Substitutions in a nanobody against bacterial ClpS

The target was the core domain of a bacterial ClpS adaptor family protein. The site was a largely helical patch mixing acidic, polar and hydrophobic side chains, and the binder was a 122-residue nanobody. All the structures and binding outcomes here came from computation, and none was measured.

Target sequence: MNAIGIPELLERSAHQTQGAGRHRVVIHNNDTTSYEDVIMILIAATGCDTQEAVIETWEAHTFGQANVHFADVSECEDVALVISSIGVRTEVLPEWND

Starting nanobody: QVQLQESGGGLVQAGGSLRLSCAVSGSIFSKLNLGWYRQAPGKQREFVASITSAGRTYYRDSVKGRFTISRDNAKNTVYLQMNSLKPEDTAVYYCNAWPLDMEGGIELYEYWGQGTQVTVSS

Predicted structure:
């Protein structure tokens, strides 16, 4: 079975936070951009694998927002510019300000 | 069973061009999202380019303007045209395919080819 359920996806999400930086990139739910496009831009902008991008897209859809990248502010701003280029509302915030 | 077979790799001098092909069988090709990834020795596999089932394309920043992904639904084939090749493009290139089904929850079936070597000499 190649399908991955919610518990496995949450476990993989937890492992992705290893080595987090000082800022974070946050994407917000977007009912007009297709899931495939959001997944693809996340891969292109952050270099994550498809599974991570699917989880982050699902988080944004389900909870209204998702953290998609942790790095210094300069890298986060570069990532946010790429993501926002397809109309996804994106913010760069300090890592601790949830 | 979905099968992906890459071809078109080889040795090329810097500044040259190659066209990679990936033939896909065992699925409805027009409904697949398709992509190319690469892995150099000692490095993680990295995204290169992708094309959605609707035809929208995405690129790694370092290849944008040099590489072009395209699909031919009549031939069940996705292509990567690589121009202005640089030694840092040297890697095994993998074709990737996945449908998306998020309507019933998060389900991902990701399919990979065996890879084709691209070597760019300085």

Numbering runs sequentially along each chain, not by an antibody scheme. Each mutant was made from the running best and compared with it. Substitutions always refer to the binder.

1. The thing to know about R56D is that it was predicted to weaken the interaction greatly. Arg56 in CDR2 had formed a salt bridge with target Asp37, and the mutant had no reliable docked structure. Replacing an attractive charge pair with two neighbouring acids was the likely cause.

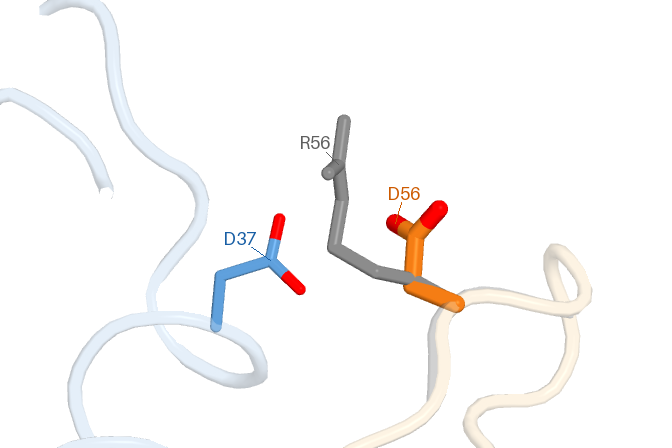
Close-up of R56D with target Asp37, with the old side chain gray, the new one orange and target residues blue. Each close-up shows one of several predicted models, with close polar atoms joined by dashes; a bond that most other predictions lack is treated as absent in the text.

2. Against the running best, T52I, R56M and L100Y together lost heavily on predicted binding. Thr52 in CDR2 had rested against target Met40, Arg56 had paired with target Asp37, and Leu100 in CDR3 had touched target Glu36. The mutant could not be placed with confidence. Added bulk or the missing salt bridge could have been responsible.

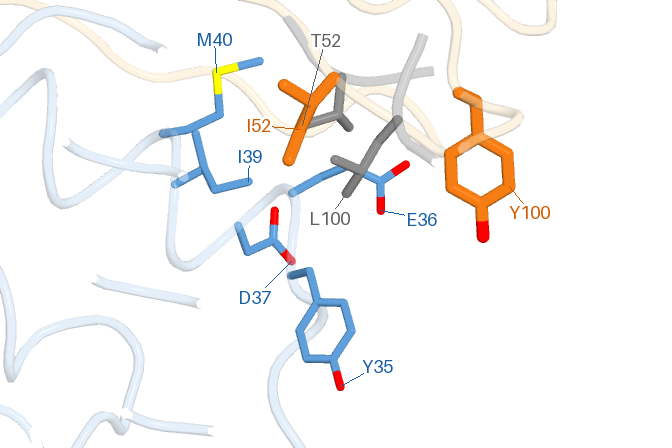
Close-up of L100Y and T52I with target Tyr35, Glu36, Asp37, Ile39 and Met40.

3. According to the prediction, E107V made the binder better at holding the target. Glu107 in CDR3 had only grazed target Ala3, whereas valine settled against target Thr50, Gln51 and Val54, with a backbone hydrogen bond to Gln51. A small hydrophobic side chain probably suited this uncharged patch better. Some contacts disappeared, including the hydrogen bond from binder Tyr37 to target Thr50, but this became the running best.

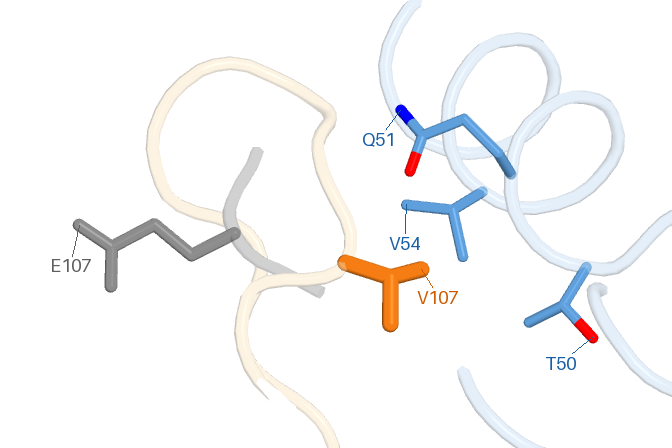
Close-up of E107V with target Thr50, Gln51 and Val54.

4. R56I sharply weakened predicted affinity. In the running best, Arg56 lay against target Asp37 without its earlier salt bridge, and with isoleucine no dependable pose emerged. A branched hydrocarbon has no way to hydrogen-bond to a carboxylate, which may explain the loss.

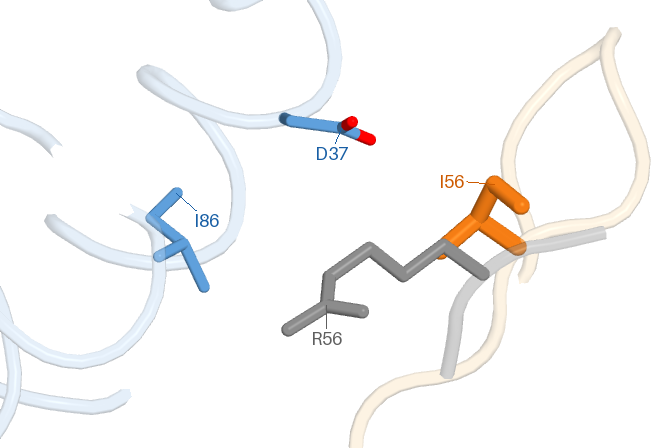
Close-up of R56I with target Asp37 and Ile86.

5. With R56S and I106V, modelled binding improved over the running best. Ser56 made a hydrogen bond to target Asp37, where arginine had merely leaned on it. In CDR3, Val106 brushed target Gln51 and Val54 as lightly as isoleucine had. The new hydrogen bond was a plausible explanation, though neither substitution was tested alone. Both were carried forward.

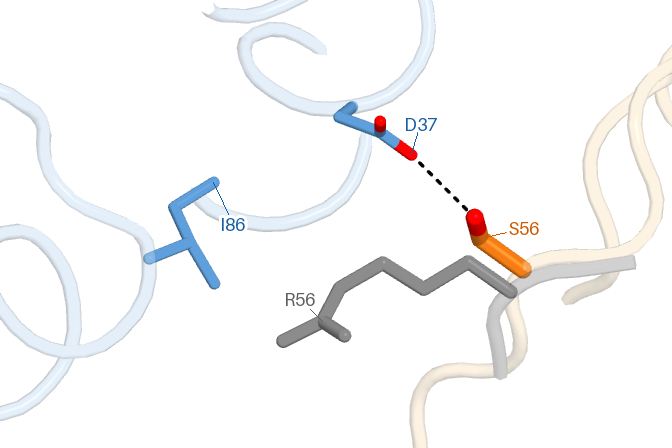
Close-up of R56S with target Asp37 and Ile86.

6. The M102R mutant was predicted to bind far less tightly than the running best. Met102 in CDR3 had nestled against target Tyr35, Val54 and Trp58, and the arginine version gave no trustworthy complex. In this version of the loop, a charged side chain apparently could not stand in for that hydrophobic packing.

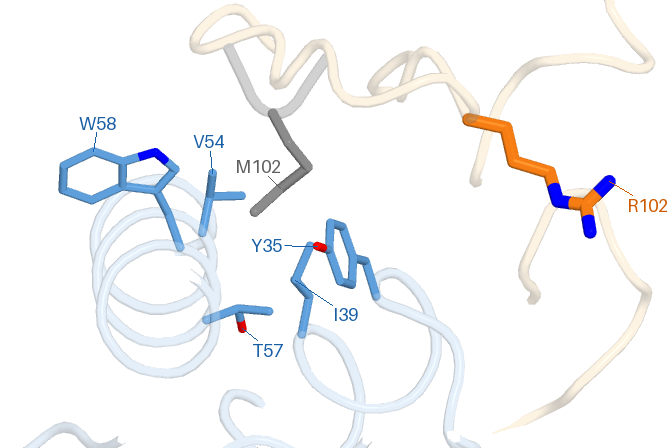
Close-up of M102R with target Tyr35, Ile39, Val54, Thr57 and Trp58.

7. L100I weakened the computed interaction with the target. Leu100 had reached both Tyr35 and Glu36 on the target, while isoleucine kept only Glu36. Branching closer to the backbone probably gave a poorer fit against the aromatic ring.

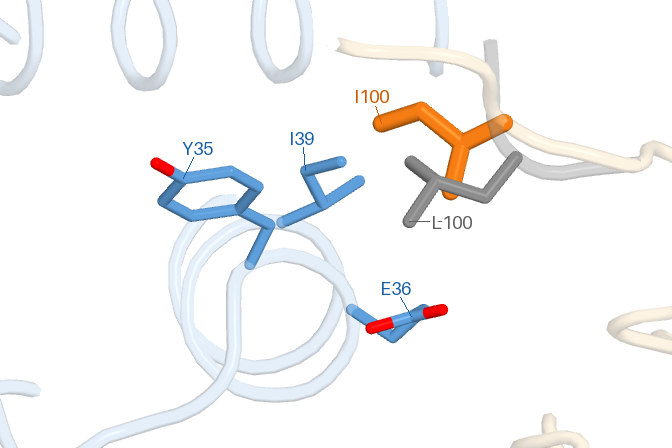
Close-up of L100I with target Tyr35, Glu36 and Ile39.

8. Against the running best, S56E lost by a wide margin in the prediction. The Ser56 hydroxyl had bonded to target Asp37, and the glutamate mutant had no convincing pose. As with aspartate earlier, repulsion between acids was the simplest reading.

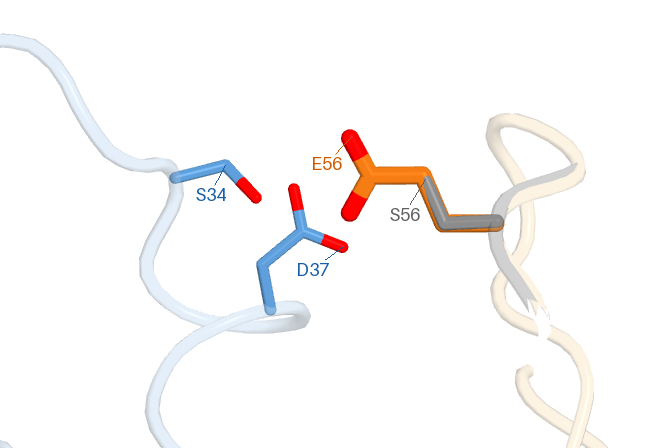
Close-up of S56E with target Ser34 and Asp37.

9. According to the prediction, I51L with G104H made the binder worse at holding the target. Position 51 in CDR2 only skimmed target Met40 before and after, and position 104 in CDR3 likewise stayed at the fringe of target Trp58. The contacts did not explain this loss.

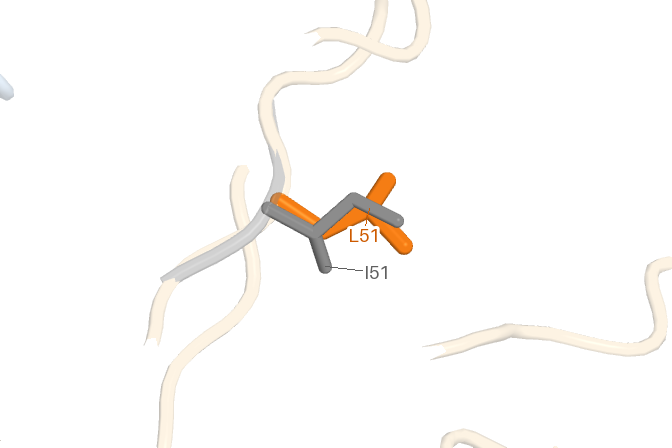
Close-up of I51L, with no target residue near enough to be drawn.

10. Y58F, P99R and M102R together improved predicted affinity. In CDR2, Phe58 gave up the tyrosine's hydrogen bond to target Asp37, kept its packing against target Asp37, Met40 and Ile41, and also reached target Ile86. CDR3 position 99 had no lasting contact either way, and Arg102 left the methionine's patch of target Tyr35, Val54 and Trp58. Binder Leu100 traded target Glu36 for Val54, and the binder's Gly104 backbone bonded to target Tyr35. That rearrangement may be why M102R, so costly alone, was tolerated here. No single substitution could take the credit, and all three entered the running best.

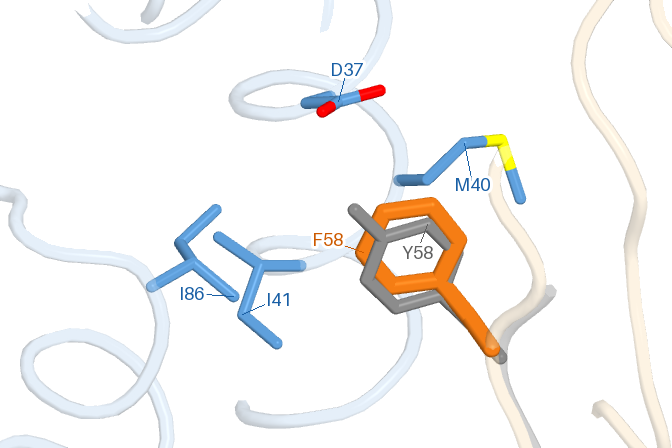
Close-up of Y58F with target Asp37, Met40, Ile41 and Ile86.

11. With F58Y and G104V, computed binding held roughly steady. Tyr58 recovered the hydrogen bond to target Asp37 but let go of target Ile86. Binder residues 104 and 105 lost their backbone bonds to target Tyr35, while binder Arg102 moved against that ring and Val106 made a backbone bond with target Ile6. Gains and losses seemed to cancel, and the running best stayed.

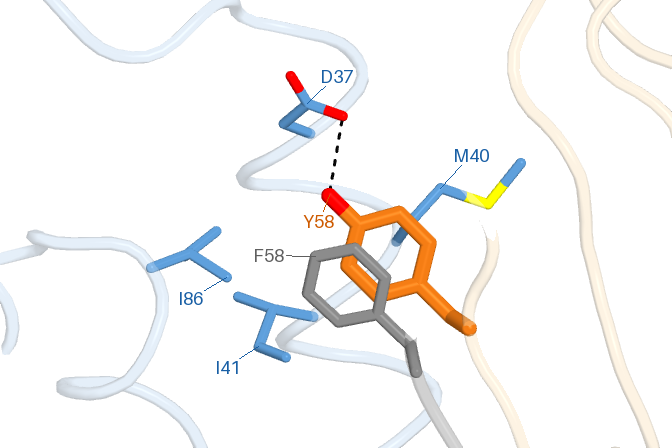
Close-up of F58Y with target Asp37, Met40, Ile41 and Ile86.

12. The mutant carrying S50K and G104R was expected to bind much less tightly than the running best. Ser50 in CDR2 had sat against target Met40, and the Gly104 backbone had bonded to target Tyr35. No reliable complex was obtained. A long, charged lysine crowding Met40 was a reasonable suspect, but the two effects were not separated.

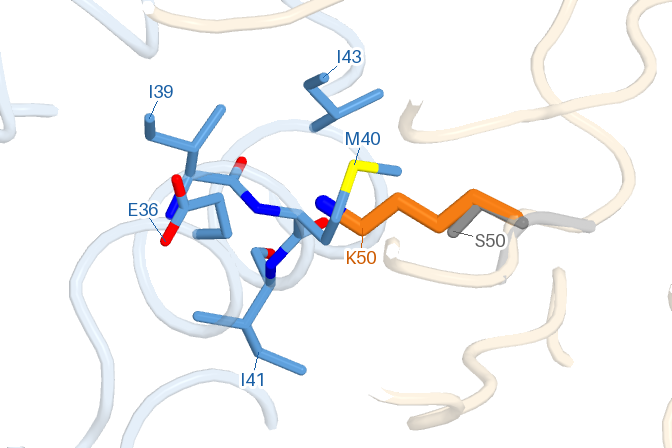
Close-up of S50K with target Glu36, Ile39, Met40, Ile41 and Ile43.

13. The thing to know about S50R, F58I and L100I is that together they greatly weakened the modelled interaction. Arg50 extended beyond target Met40 to Ile43, Ile58 kept only Met40 of the ring's partners, and Ile100 exchanged target Tyr35 for Ile39 while retaining Val54. The binder shifted, losing the hydrogen bonds from Ser56 to target Asp37 and from Gly104 to target Tyr35. Extra bulk at 50 and the missing ring at 58 could both have unseated it.

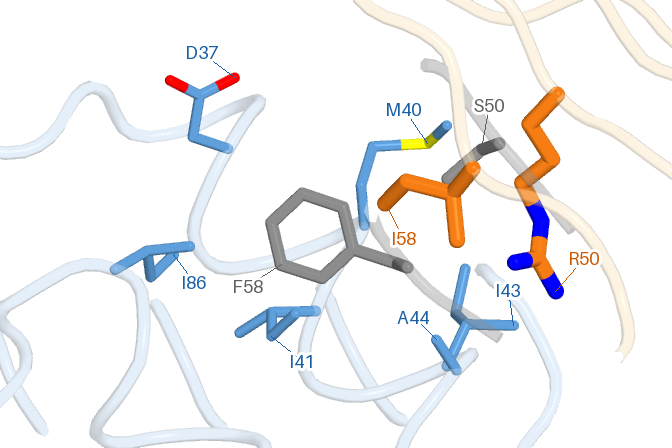
Close-up of F58I and S50R with target Asp37, Met40, Ile41, Ile43, Ala44 and Ile86.

14. Against the running best, K31R, A54S and G104E about tied on predicted binding. Positions 31 in CDR1 and 54 in CDR2 had no persistent target contact before or after. The backbone bonds from binder residues 104 and 105 to target Tyr35 vanished, but new packing, including binder Arg102 against Tyr35, may have compensated. None of these was kept.

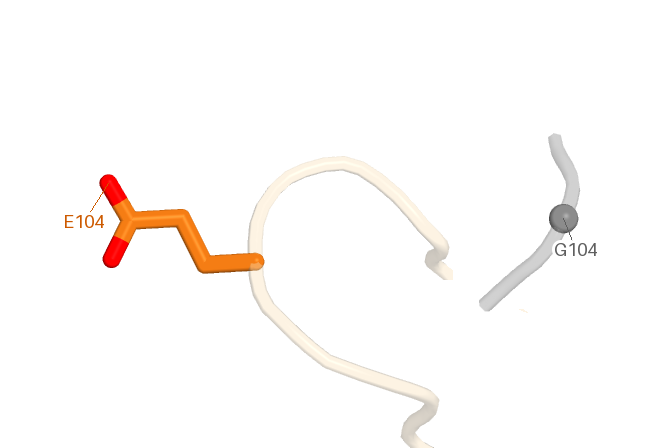
Close-up of G104E, with no target residue near enough to be drawn.

15. According to the prediction, E110Y made the binder much worse at holding the target. Glu110 in CDR3 had hydrogen-bonded to target Thr50, whereas tyrosine just lay against it. Binder Leu100 gained target Ile39, and Gly105 lost its bond to target Tyr35. The threonine hydroxyl seemed to need a well-placed polar partner more than a ring.

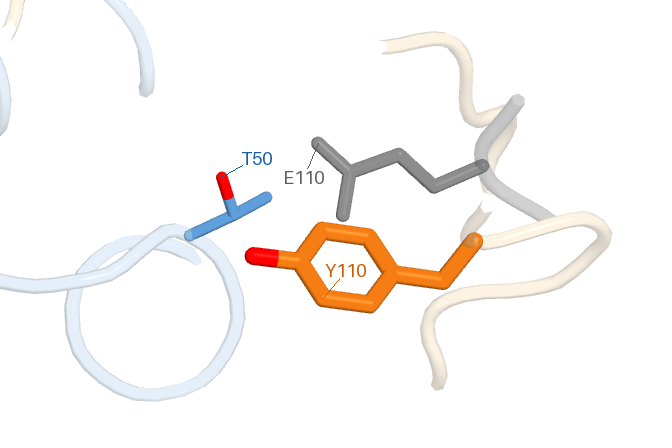
Close-up of E110Y with target Thr50.

16. N33L, S56N and L108D together cut predicted affinity severely. Leu33 in CDR1 lay against target Glu36 and Met40, where asparagine had only grazed Glu36, and Asn56 preserved the hydrogen bond to target Asp37. In CDR3, however, Asp108 abandoned the leucine's packing against target Thr50 and Gln51. That looked the likeliest cause, though it was not isolated. New hydrogen bonds from binder Ser53 to target Glu36 did not rescue the mutant.

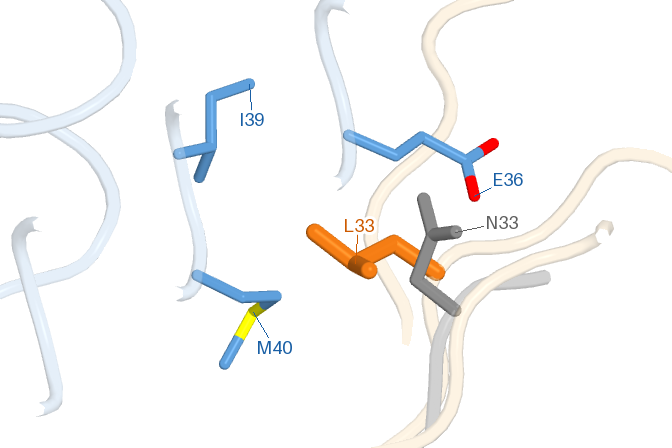
Close-up of N33L with target Glu36, Ile39 and Met40.

17. With F58R, modelled binding deteriorated steeply. Phe58 had covered target Asp37, Met40, Ile41 and Ile86, while arginine held only Ile41 and formed no salt bridge with Asp37. The binder moved, and the hydrogen bonds from Ser56 and Gly104 broke. A flexible, charged chain was probably a poor replacement for a flat ring on this mostly hydrophobic surface.

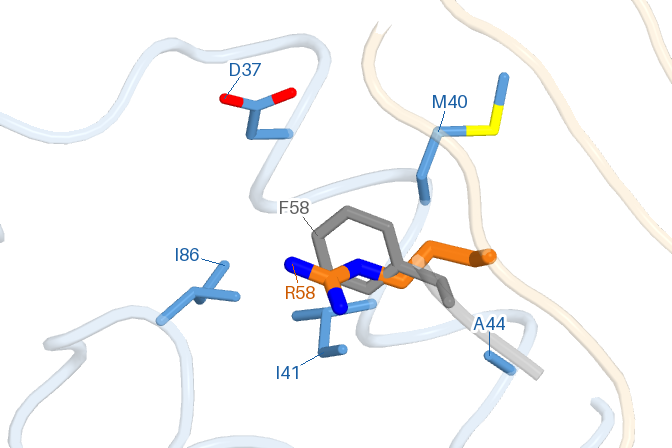
Close-up of F58R with target Asp37, Met40, Ile41, Ala44 and Ile86.

18. The mutant with A54S and G104D was predicted to bind about as tightly as the running best. Binder position 54 again made no lasting contact. Residues 104 and 105 lost their backbone bonds to target Tyr35, and Phe58 lost target Ile86. Binder Arg102 gained Tyr35 and Val106 bonded to the backbone of target Ile6, suggesting that the loop had a comparable alternative arrangement. The running best stood.

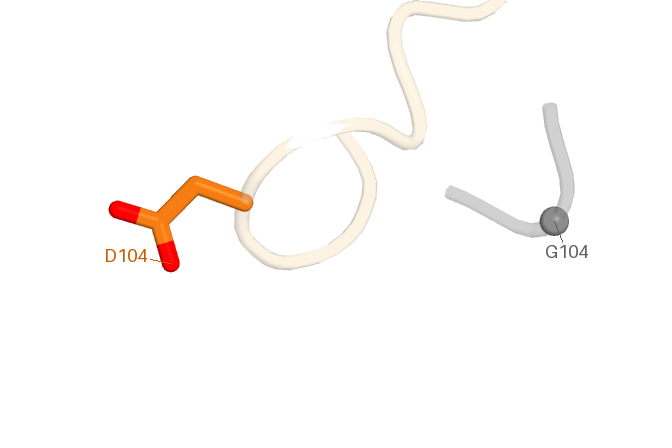
Close-up of G104D, with no target residue near enough to be drawn.

The best design overall was mutant 10, carrying R56S, Y58F, P99R, M102R, I106V and E107V. It was predicted to bind far better than the starting nanobody, with a confidently modelled interface.

Final nanobody: QVQLQESGGGLVQAGGSLRLSCAVSGSIFSKLNLGWYRQAPGKQREFVASITSAGSTFYRDSVKGRFTISRDNAKNTVYLQMNSLKPEDTAVYYCNAWRLDREGGVVLYEYWGQGTQVTVSS

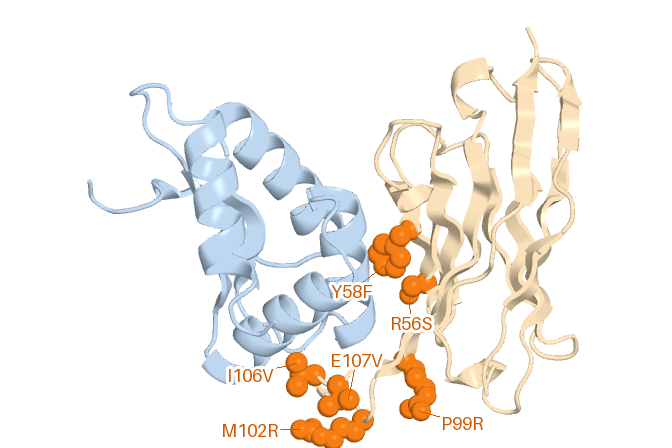
The whole final complex, with the target pale blue, the binder pale orange and side chains that differ from the start as orange spheres.

The predictions favored a binder that covered target Met40 and its hydrophobic neighbours. Binder Phe47 met target Ile43 and Ala44, while Ser50, Thr52, Trp98 and Phe58 surrounded Met40. Position 58 did best with an aromatic ring, phenylalanine or tyrosine, and position 50 with its small serine. In CDR3, the favored side chains were leucine at 100 against target Tyr35 and Val54, valine at 107 rather than glutamate, and leucine at 108 against target Thr50 and Gln51. Val106 ended up against target Ile55 and Trp58.

The favored polar partners were serine at 56 for target Asp37 and glutamate at 110 for target Thr50. Backbone bonds from the glycines at 104 and 105 to target Tyr35 appeared replaceable. The predictions argued against acids or isoleucine at 56, arginine at 58, isoleucine at 100, tyrosine at 110 and arginine at 102 on its own. Long basic residues at 50 and an acid at 108 also looked worth avoiding, though they were only seen alongside other substitutions.